Shaping a nanobody against a ClbS/DfsB family four-helix bundle protein

An aspartate sat on a helix at the heart of the binding site, with a hydrophobic valine and leucine to one side and a glycine and an isoleucine to the other. It belonged to the target, a ClbS/DfsB family four-helix bundle protein. All structures and binding outcomes described here were computed, and none was measured in an experiment.

Target sequence: MTLDEILQDIQALEEDLNSYERKYGVLSETFYESYLNGEEPAEEAWVLDWNDWAGTYEIWLERHKQYQELISTFKKQAPLSELIRRTAYRESISFSA

Starting nanobody: QVQLQESGGGLVQAGGSLRLSCAASGNIYSIDFMGWYRQAPGKERELVAGIGRAGNTYYADSVKGRFTISRDNAKNTVYLQMNSLKPEDTAVYYCAVNARVRGRGLELYGYWGQGTQVTVSS

Folding the sequences together gives this model.
């Protein structure tokens, strides 16, 4: 994936996560800890939301990991100010084969 | 596109057991939720049991202790073991899956099976 594709995914996922956080009143990381502990939602009507919220957060974590890997790889070759210059001019940045 | 294949329904006497299976196939990126709904004549469809990707389970109060849901992520298959069946469990049972399909972005889609009849005689 390119940096731009990773960022687009992160931004789309964050819109969904923000909606859940507003609806349920906690940040996604707090919800996710409860979810992984096997705690059930208080309402039957929340079951689908909670599984969808958890799945969305898991992909968000994966995209953040991919972002950090790409940044780490770039830093071996150039300063981050150069990355920012290239992305501001819409140059494509991706993992080396 | 995800396709669901259900099996295991039928006629059974009260106190008996049935095991439902539902296999999901297609170009699946991830499956966040697998579950079983049921609909009896004159009633609304209700969630009977659900299982998340991490193995988190949910059961309707009416089936707790009698039904067990499980999933096999390698086979994209969900199972519902139904023990101590009662005439009140008579319904059409539907497999439901919330999944993400490869090549369709990250949007989550819901898919339904065709339904399988479960009839519990007294």
């Amino acid at each position: 994936m390119t940096l731009d594709e990773i960022l687009q995914d992160i931004q789309a996922l964050e819109e969904d996560l923000n909606s859940y956080e507003r609806k349920y009143g906690v940040l996604s990381e707090t919800f996710y800890e409860s979810y992984l502990n096997g705690e059930e939602p208080a309402e039957e009507a929340w079951v689908l939301d909670w599984n969808d919220w958890a799945g969305t957060y898991e992909i968000w974590l994966e995209r953040h990991k991919q972002y950090q890997e790409l940044i780490s790889t770039f830093k071996k070759q150039a300063p981050l100010s150069e990355l920012i210059r290239r992305t501001a001019y819409r140059e494509s940045i991706s993992f080396s084969a | 596109q995800v396709q669901l294949q259900e099996s295991g329904g039928g006629l059974v006497q009260a106190g008996g057991s049935l095991r439902l299976s539902c296999a999901a196939s297609g170009n699946i990126y991830s499956i966040d939720f697998m579950g079983w709904y049921r609909q009896a004549p004159g009633k609304e469809r209700e969630l009977v049991a659900g299982i998340g990707r991490a193995g988190n389970t949910y059961y309707a109060d009416s089936v707790k202790g009698r039904f067990t849901i499980s999933r096999d992520n390698a086979k994209n298959t969900v199972y519902l073991q139904m023990n101590s069946l009662k005439p009140e469990d008579t319904a059409v049972y539907y497999c439901a899956v919330n999944a993400r399909v490869r090549g369709r972005g990250l949007e989550l889609y819901g898919y339904w099976g065709q339904g399988t009849q479960v009839t519990v005689s007294s």

Residues are numbered sequentially along each chain, not by an antibody scheme. That aspartate, target Asp52, met the nanobody's third binding loop, CDR3. CDR1 lay against target Leu48, Asn51 and Gly55, while CDR2 reached target Tyr35 and Glu58. Every change was made in the nanobody, on the running best, which was initially the starting design.

Trial 1 put alanine in place of Tyr29, threonine in place of Gly52, proline in place of Leu106 and phenylalanine in place of Leu108. The first two had only grazed the target, while Leu106 had rested on target Asp9 and Leu13, and Leu108 on target Asp52. The set was predicted to impair binding severely. No reliable pose emerged, and no single change could be blamed.

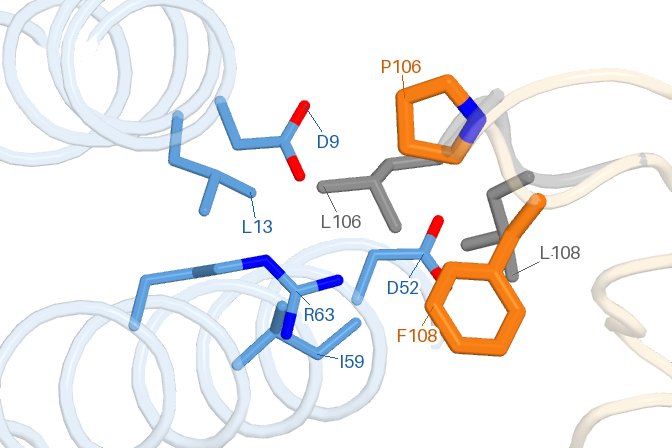
Proline in place of Leu106 and phenylalanine in place of Leu108, overlaid on the earlier pose, with old side chains gray, new ones orange and target Asp9, Leu13 and Asp52 blue. Here and below, any dashes link polar atoms that lie close in one sampled model; the description keeps to bonds found in a majority of the models.

Trial 2 brought phenylalanine in place of Tyr29, leucine in place of Phe33, serine in place of Gly52 and glutamine in place of Leu108. Phe33, in CDR1, had covered target Leu48 and Asn51. This variant was predicted to destabilize the complex greatly. It could not be placed with confidence, perhaps because hydrophobic contact was lost.

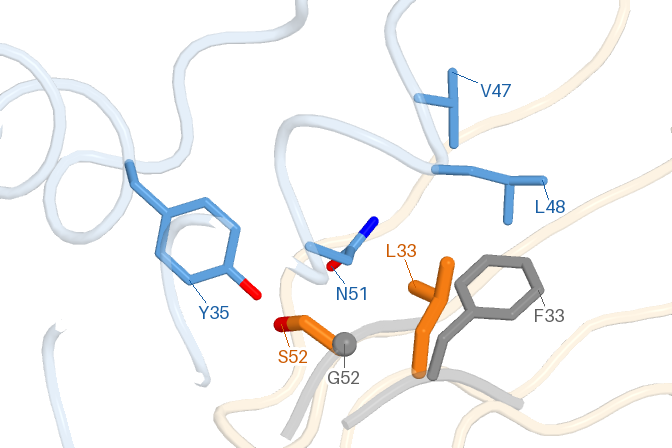
Leucine in place of Phe33 and serine in place of Gly52, overlaid on the earlier pose near target Tyr35, Leu48 and Asn51.

In trial 3, glycine stood in place of Arg53, which had formed a salt bridge from CDR2 to target Glu58, and glutamine in place of Leu106. Binding was predicted to be badly impaired, with no dependable pose. Losing either the charge pair or the leucine's packing could have been responsible.

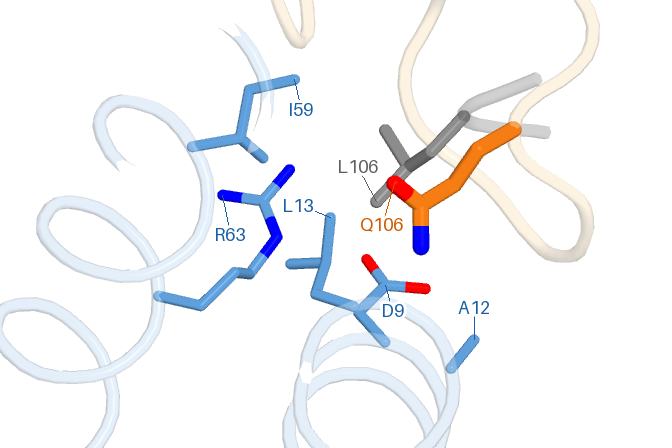
Glutamine in place of Leu106, near target Asp9 and Leu13.

Trial 4 tested tyrosine in place of Asn56, a CDR2 residue that lay against target Tyr35 and hydrogen-bonded to its backbone. This change alone was predicted to destabilize the complex sharply. The pose became uncertain, possibly because a large ring could not fit where the small amide had been.

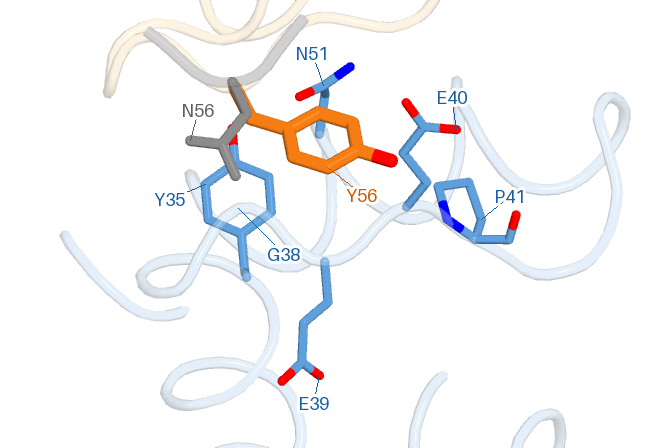
Tyrosine in place of Asn56, near target Tyr35 and Pro41.

Trial 5 placed leucine in place of Asn98, a CDR3 residue hydrogen-bonded to target Asp52. The change was predicted to improve binding and entered the running best. Leu98 settled against target Leu48. Nanobody Phe33 gained contact with target Val47, and framework Leu47 gained packing and a backbone hydrogen bond with target Glu44, though Asn56 lost its bond to the target backbone. Better cover of the hydrophobic patch probably outweighed the lost hydrogen bonds.

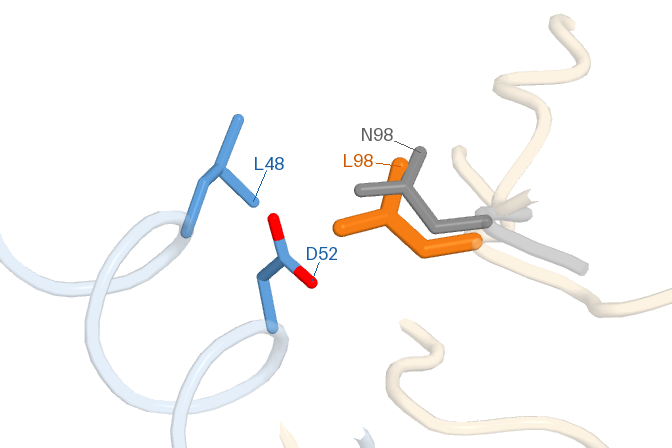
Leucine in place of Asn98, with target Leu48 and Asp52.

Trial 6 introduced arginine in place of Gly110, a CDR3 residue with no lasting target contact. It was predicted to impair binding. The arginine leaned on target Leu48 but formed no salt bridge, so its charge may have gone uncompensated in this setting.

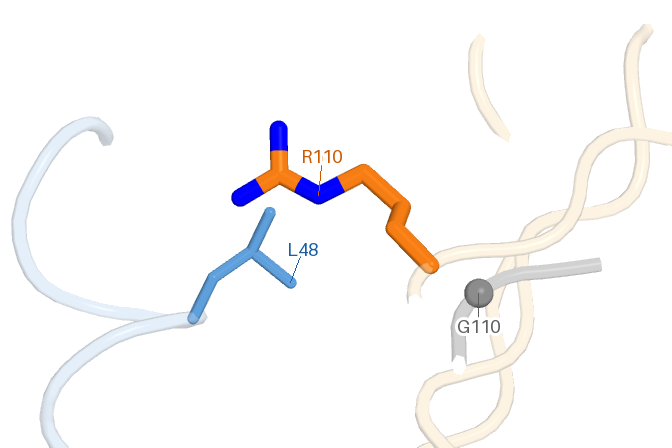
Arginine in place of Gly110, beside target Leu48.

Trial 7 combined phenylalanine in place of Tyr29, isoleucine in place of Arg53, leucine in place of Arg100 and proline in place of Arg104. In CDR3, Arg100 had paired with target Asp52, hydrogen-bonded to target Thr56 and touched target Ile59. Arg104 had paired with target Asp9 and contacted target Met1 and Arg63. The complex was predicted to be strongly destabilized, and no trustworthy pose remained. Removing three arginines that faced acidic residues was a plausible cause.

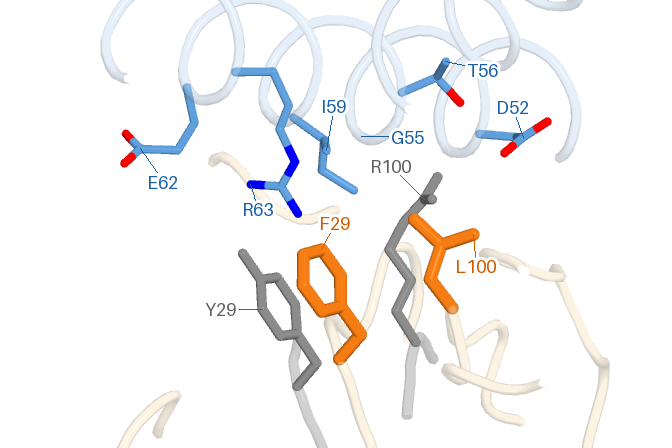
Leucine in place of Arg100 and phenylalanine in place of Tyr29, near target Asp52, Ile59 and Arg63.

Trial 8 used valine in place of Leu106, the neighbor of target Asp9 and Leu13. The prediction was impaired binding. Valine kept both contacts, and nanobody Asn56 merely switched its hydrogen bond to the backbone of target Tyr35, so the contacts did not explain the result.

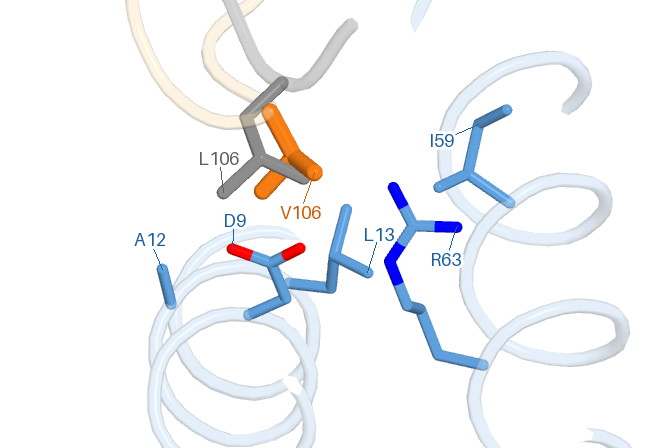
Valine in place of Leu106, near target Asp9 and Leu13.

Trial 9 paired isoleucine in place of Tyr58 with lysine in place of Arg104. Tyr58, in CDR2, had lain across target Glu40, Glu44 and Val47. Together the changes were predicted to impair binding greatly. Isoleucine exchanged target Glu44 for Pro41, lysine held no steady contact, and framework Leu47 lost its hydrogen bond. Side-chain shape may have mattered at either position.

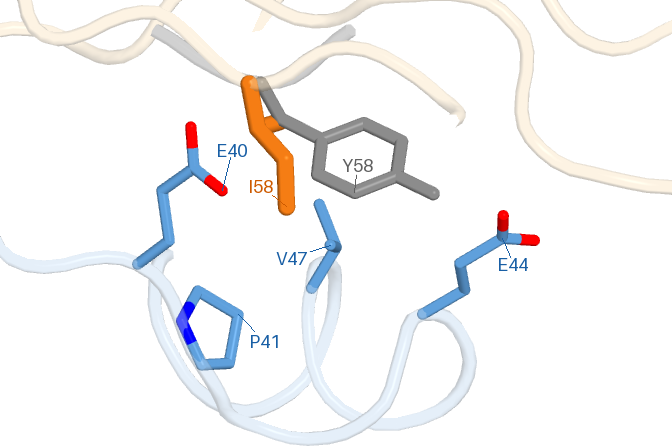
Isoleucine in place of Tyr58, with target Glu40, Pro41, Glu44 and Val47.

Trial 10 put asparagine in place of Phe33, valine in place of Gly52, aspartate in place of Arg104 and lysine in place of Leu106. Phe33 had covered the hydrophobic patch, and the latter two had met target Asp9. A large destabilization of the complex was predicted, without a credible pose. Lost packing and a new negative charge near an acid were both possible reasons.

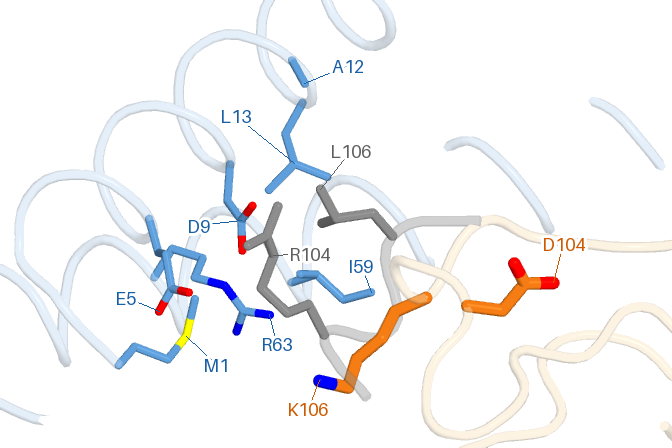
Lysine in place of Leu106 and aspartate in place of Arg104, overlaid on the earlier pose near target Met1, Asp9 and Leu13.

Trial 11 had asparagine in place of Gly52 and valine in place of Gly105. The first glycine had brushed target Tyr35 and Asn51, the second target Ile59. The pair was predicted to impair binding heavily. The new asparagine hydrogen-bonded to target Tyr35, while nanobody Asn56 left that residue for target Gly38, and valine made only glancing contact. A side chain at nanobody position 52 may have displaced its neighbor.

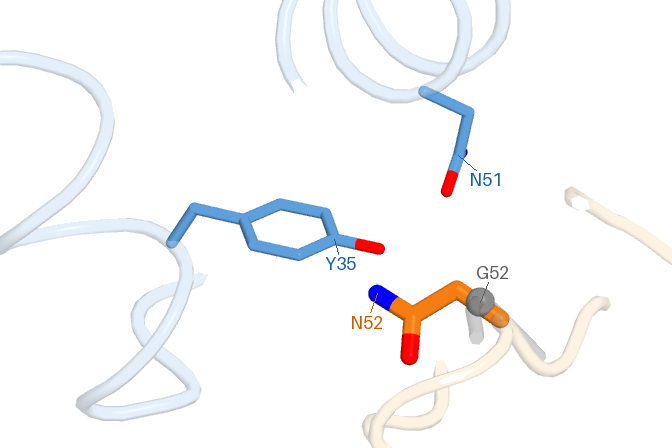
Asparagine in place of Gly52, with target Tyr35 and Asn51.

Trial 12 took leucine in place of Arg100 and proline in place of Arg104, the partners of target Asp52 and Asp9. These were predicted to destabilize the complex severely, leaving the pose unresolved. Nanobody Arg53 was intact this time, which pointed to the lost CDR3 salt bridges or to proline's constraint on the loop.

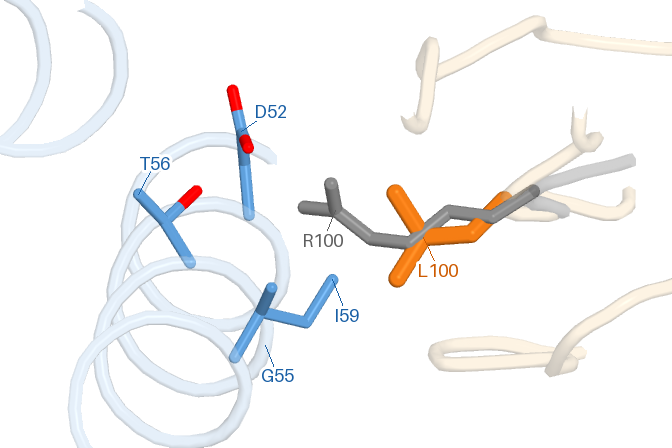
Leucine in place of Arg100, overlaid on the earlier pose near target Asp52, Thr56 and Ile59.

Trial 13 tried arginine in place of Asp32, a CDR1 residue close to the like charge of target Asp52. Binding was predicted to be greatly impaired. No reliable pose was available to explain why, but reversing the charge was evidently not enough.

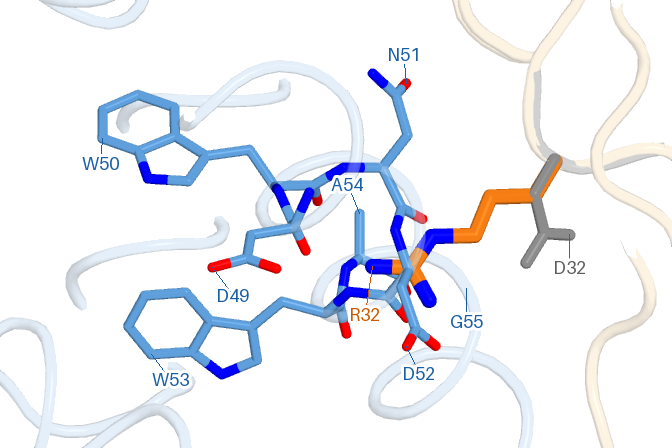
Arginine in place of Asp32, overlaid on the earlier pose near target Asn51, Asp52 and Gly55.

Trial 15's immediate predecessor is described here.

Trial 14 set histidine in place of Arg53 and threonine in place of Arg100, which had paired with target Glu58 and Asp52. The changes were predicted to destabilize the complex markedly. No convincing pose formed, again suggesting a need for salt bridges.

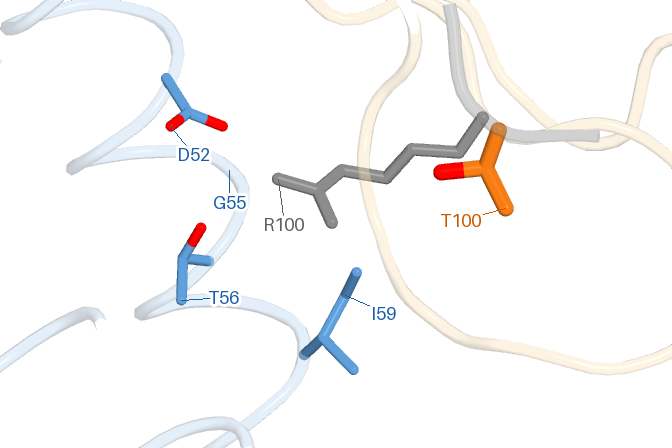
Threonine in place of Arg100, near target Asp52, Thr56 and Ile59.

Trial 15 combined phenylalanine in place of Asp32, histidine in place of Ala54, arginine in place of Glu107 and tyrosine in place of Leu108. Asp32 and Leu108 had adjoined target Asp52, the alanine had skimmed target Tyr35 and Leu36, and Glu107 had lacked a steady partner. The combination was predicted to stabilize the complex, and all four changes joined the running best. In a shifted pose, Phe32 spread over target Tyr35, Asn51, Ala54, Gly55 and Glu58. His54 hydrogen-bonded to target Glu58, Arg107 formed a salt bridge with target Asp16, and Tyr108 covered target Gly55 and Ile59. Nanobody Tyr58 gained a hydrogen bond to target Asn51, while Leu47 let go of target Glu44. Small helix residues probably left room for flat rings, and shedding two acids likely eased repulsion, but no change could be credited alone.

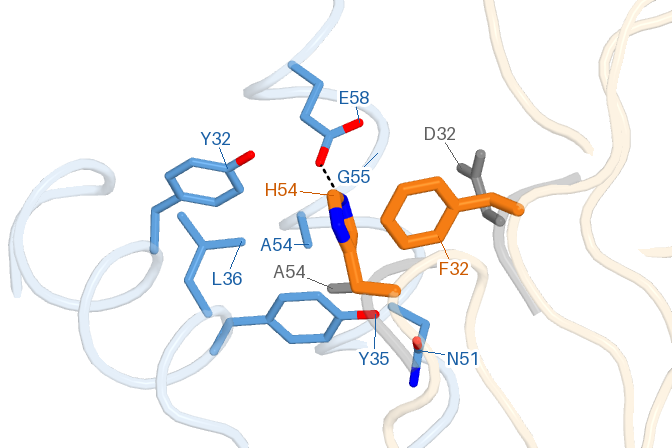
Phenylalanine in place of Asp32 and histidine in place of Ala54, near target Tyr35, Gly55 and Glu58.

Trial 16 revisited valine in place of Leu106, which now touched target Asp9, Leu13 and Ile59, and arginine in place of Gly110, still without a partner. The pair was predicted to improve binding and was kept. Val106 gave up only target Ile59. Arg110 again met target Leu48, but now also formed salt bridges with target Asp49 and Asp52 and a hydrogen bond to target Tyr20. Framework Leu47 and Trp112 gained packing on target Glu44 and Leu48, respectively. Each change alone had been unfavorable earlier, so the shifted pose may have brought the acids within arginine's reach, although neither was isolated here.

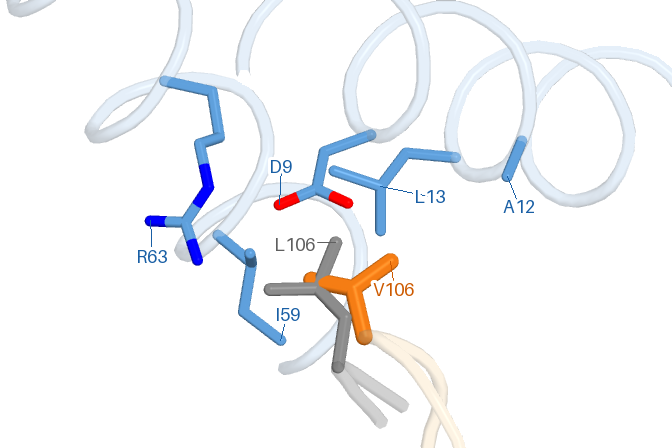
Valine in place of Leu106, with target Asp9, Leu13 and Ile59.

This design, carrying the changes from trials 5, 15 and 16, was the best overall and was predicted to improve binding greatly over the start.

Final nanobody: QVQLQESGGGLVQAGGSLRLSCAASGNIYSIFFMGWYRQAPGKERELVAGIGRHGNTYYADSVKGRFTISRDNAKNTVYLQMNSLKPEDTAVYYCAVLARVRGRGVRYYRYWGQGTQVTVSS

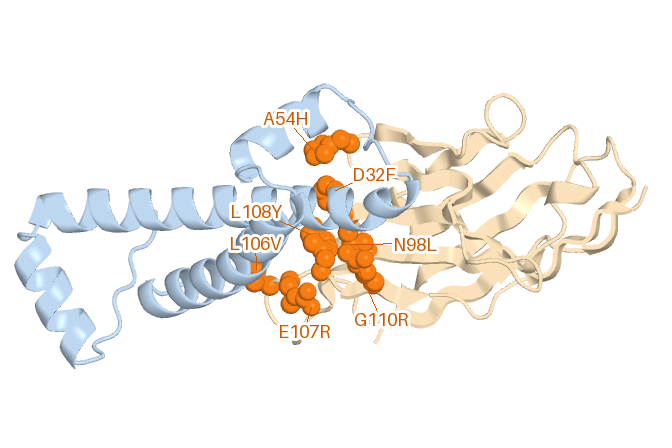
The whole final complex, with the target pale blue, the nanobody pale orange and side chains that differ from the start as orange spheres.

The predictions favored a binder that covered target Val47 and Leu48 with hydrophobic side chains, here Phe33, Tyr37, Leu47, Tyr58 and Trp112, with Leu98 ending up nearby on target Asn51 and Asp52. They favored, as a group, aromatic rings at nanobody positions 32 and 108 over target Gly55, a hydrogen-bonding side chain at 54 facing target Glu58, and arginine at 107 facing target Asp16. Nanobody position 106 stayed aliphatic against target Leu13, and arginine at 110 suited the design in which it reached target Asp49 and Asp52. In the nanobody, the predictions disfavored arginine at 32, tyrosine at 56, and every combination that replaced Gly52, Arg53, Arg100 or Arg104, although none of those four was changed alone.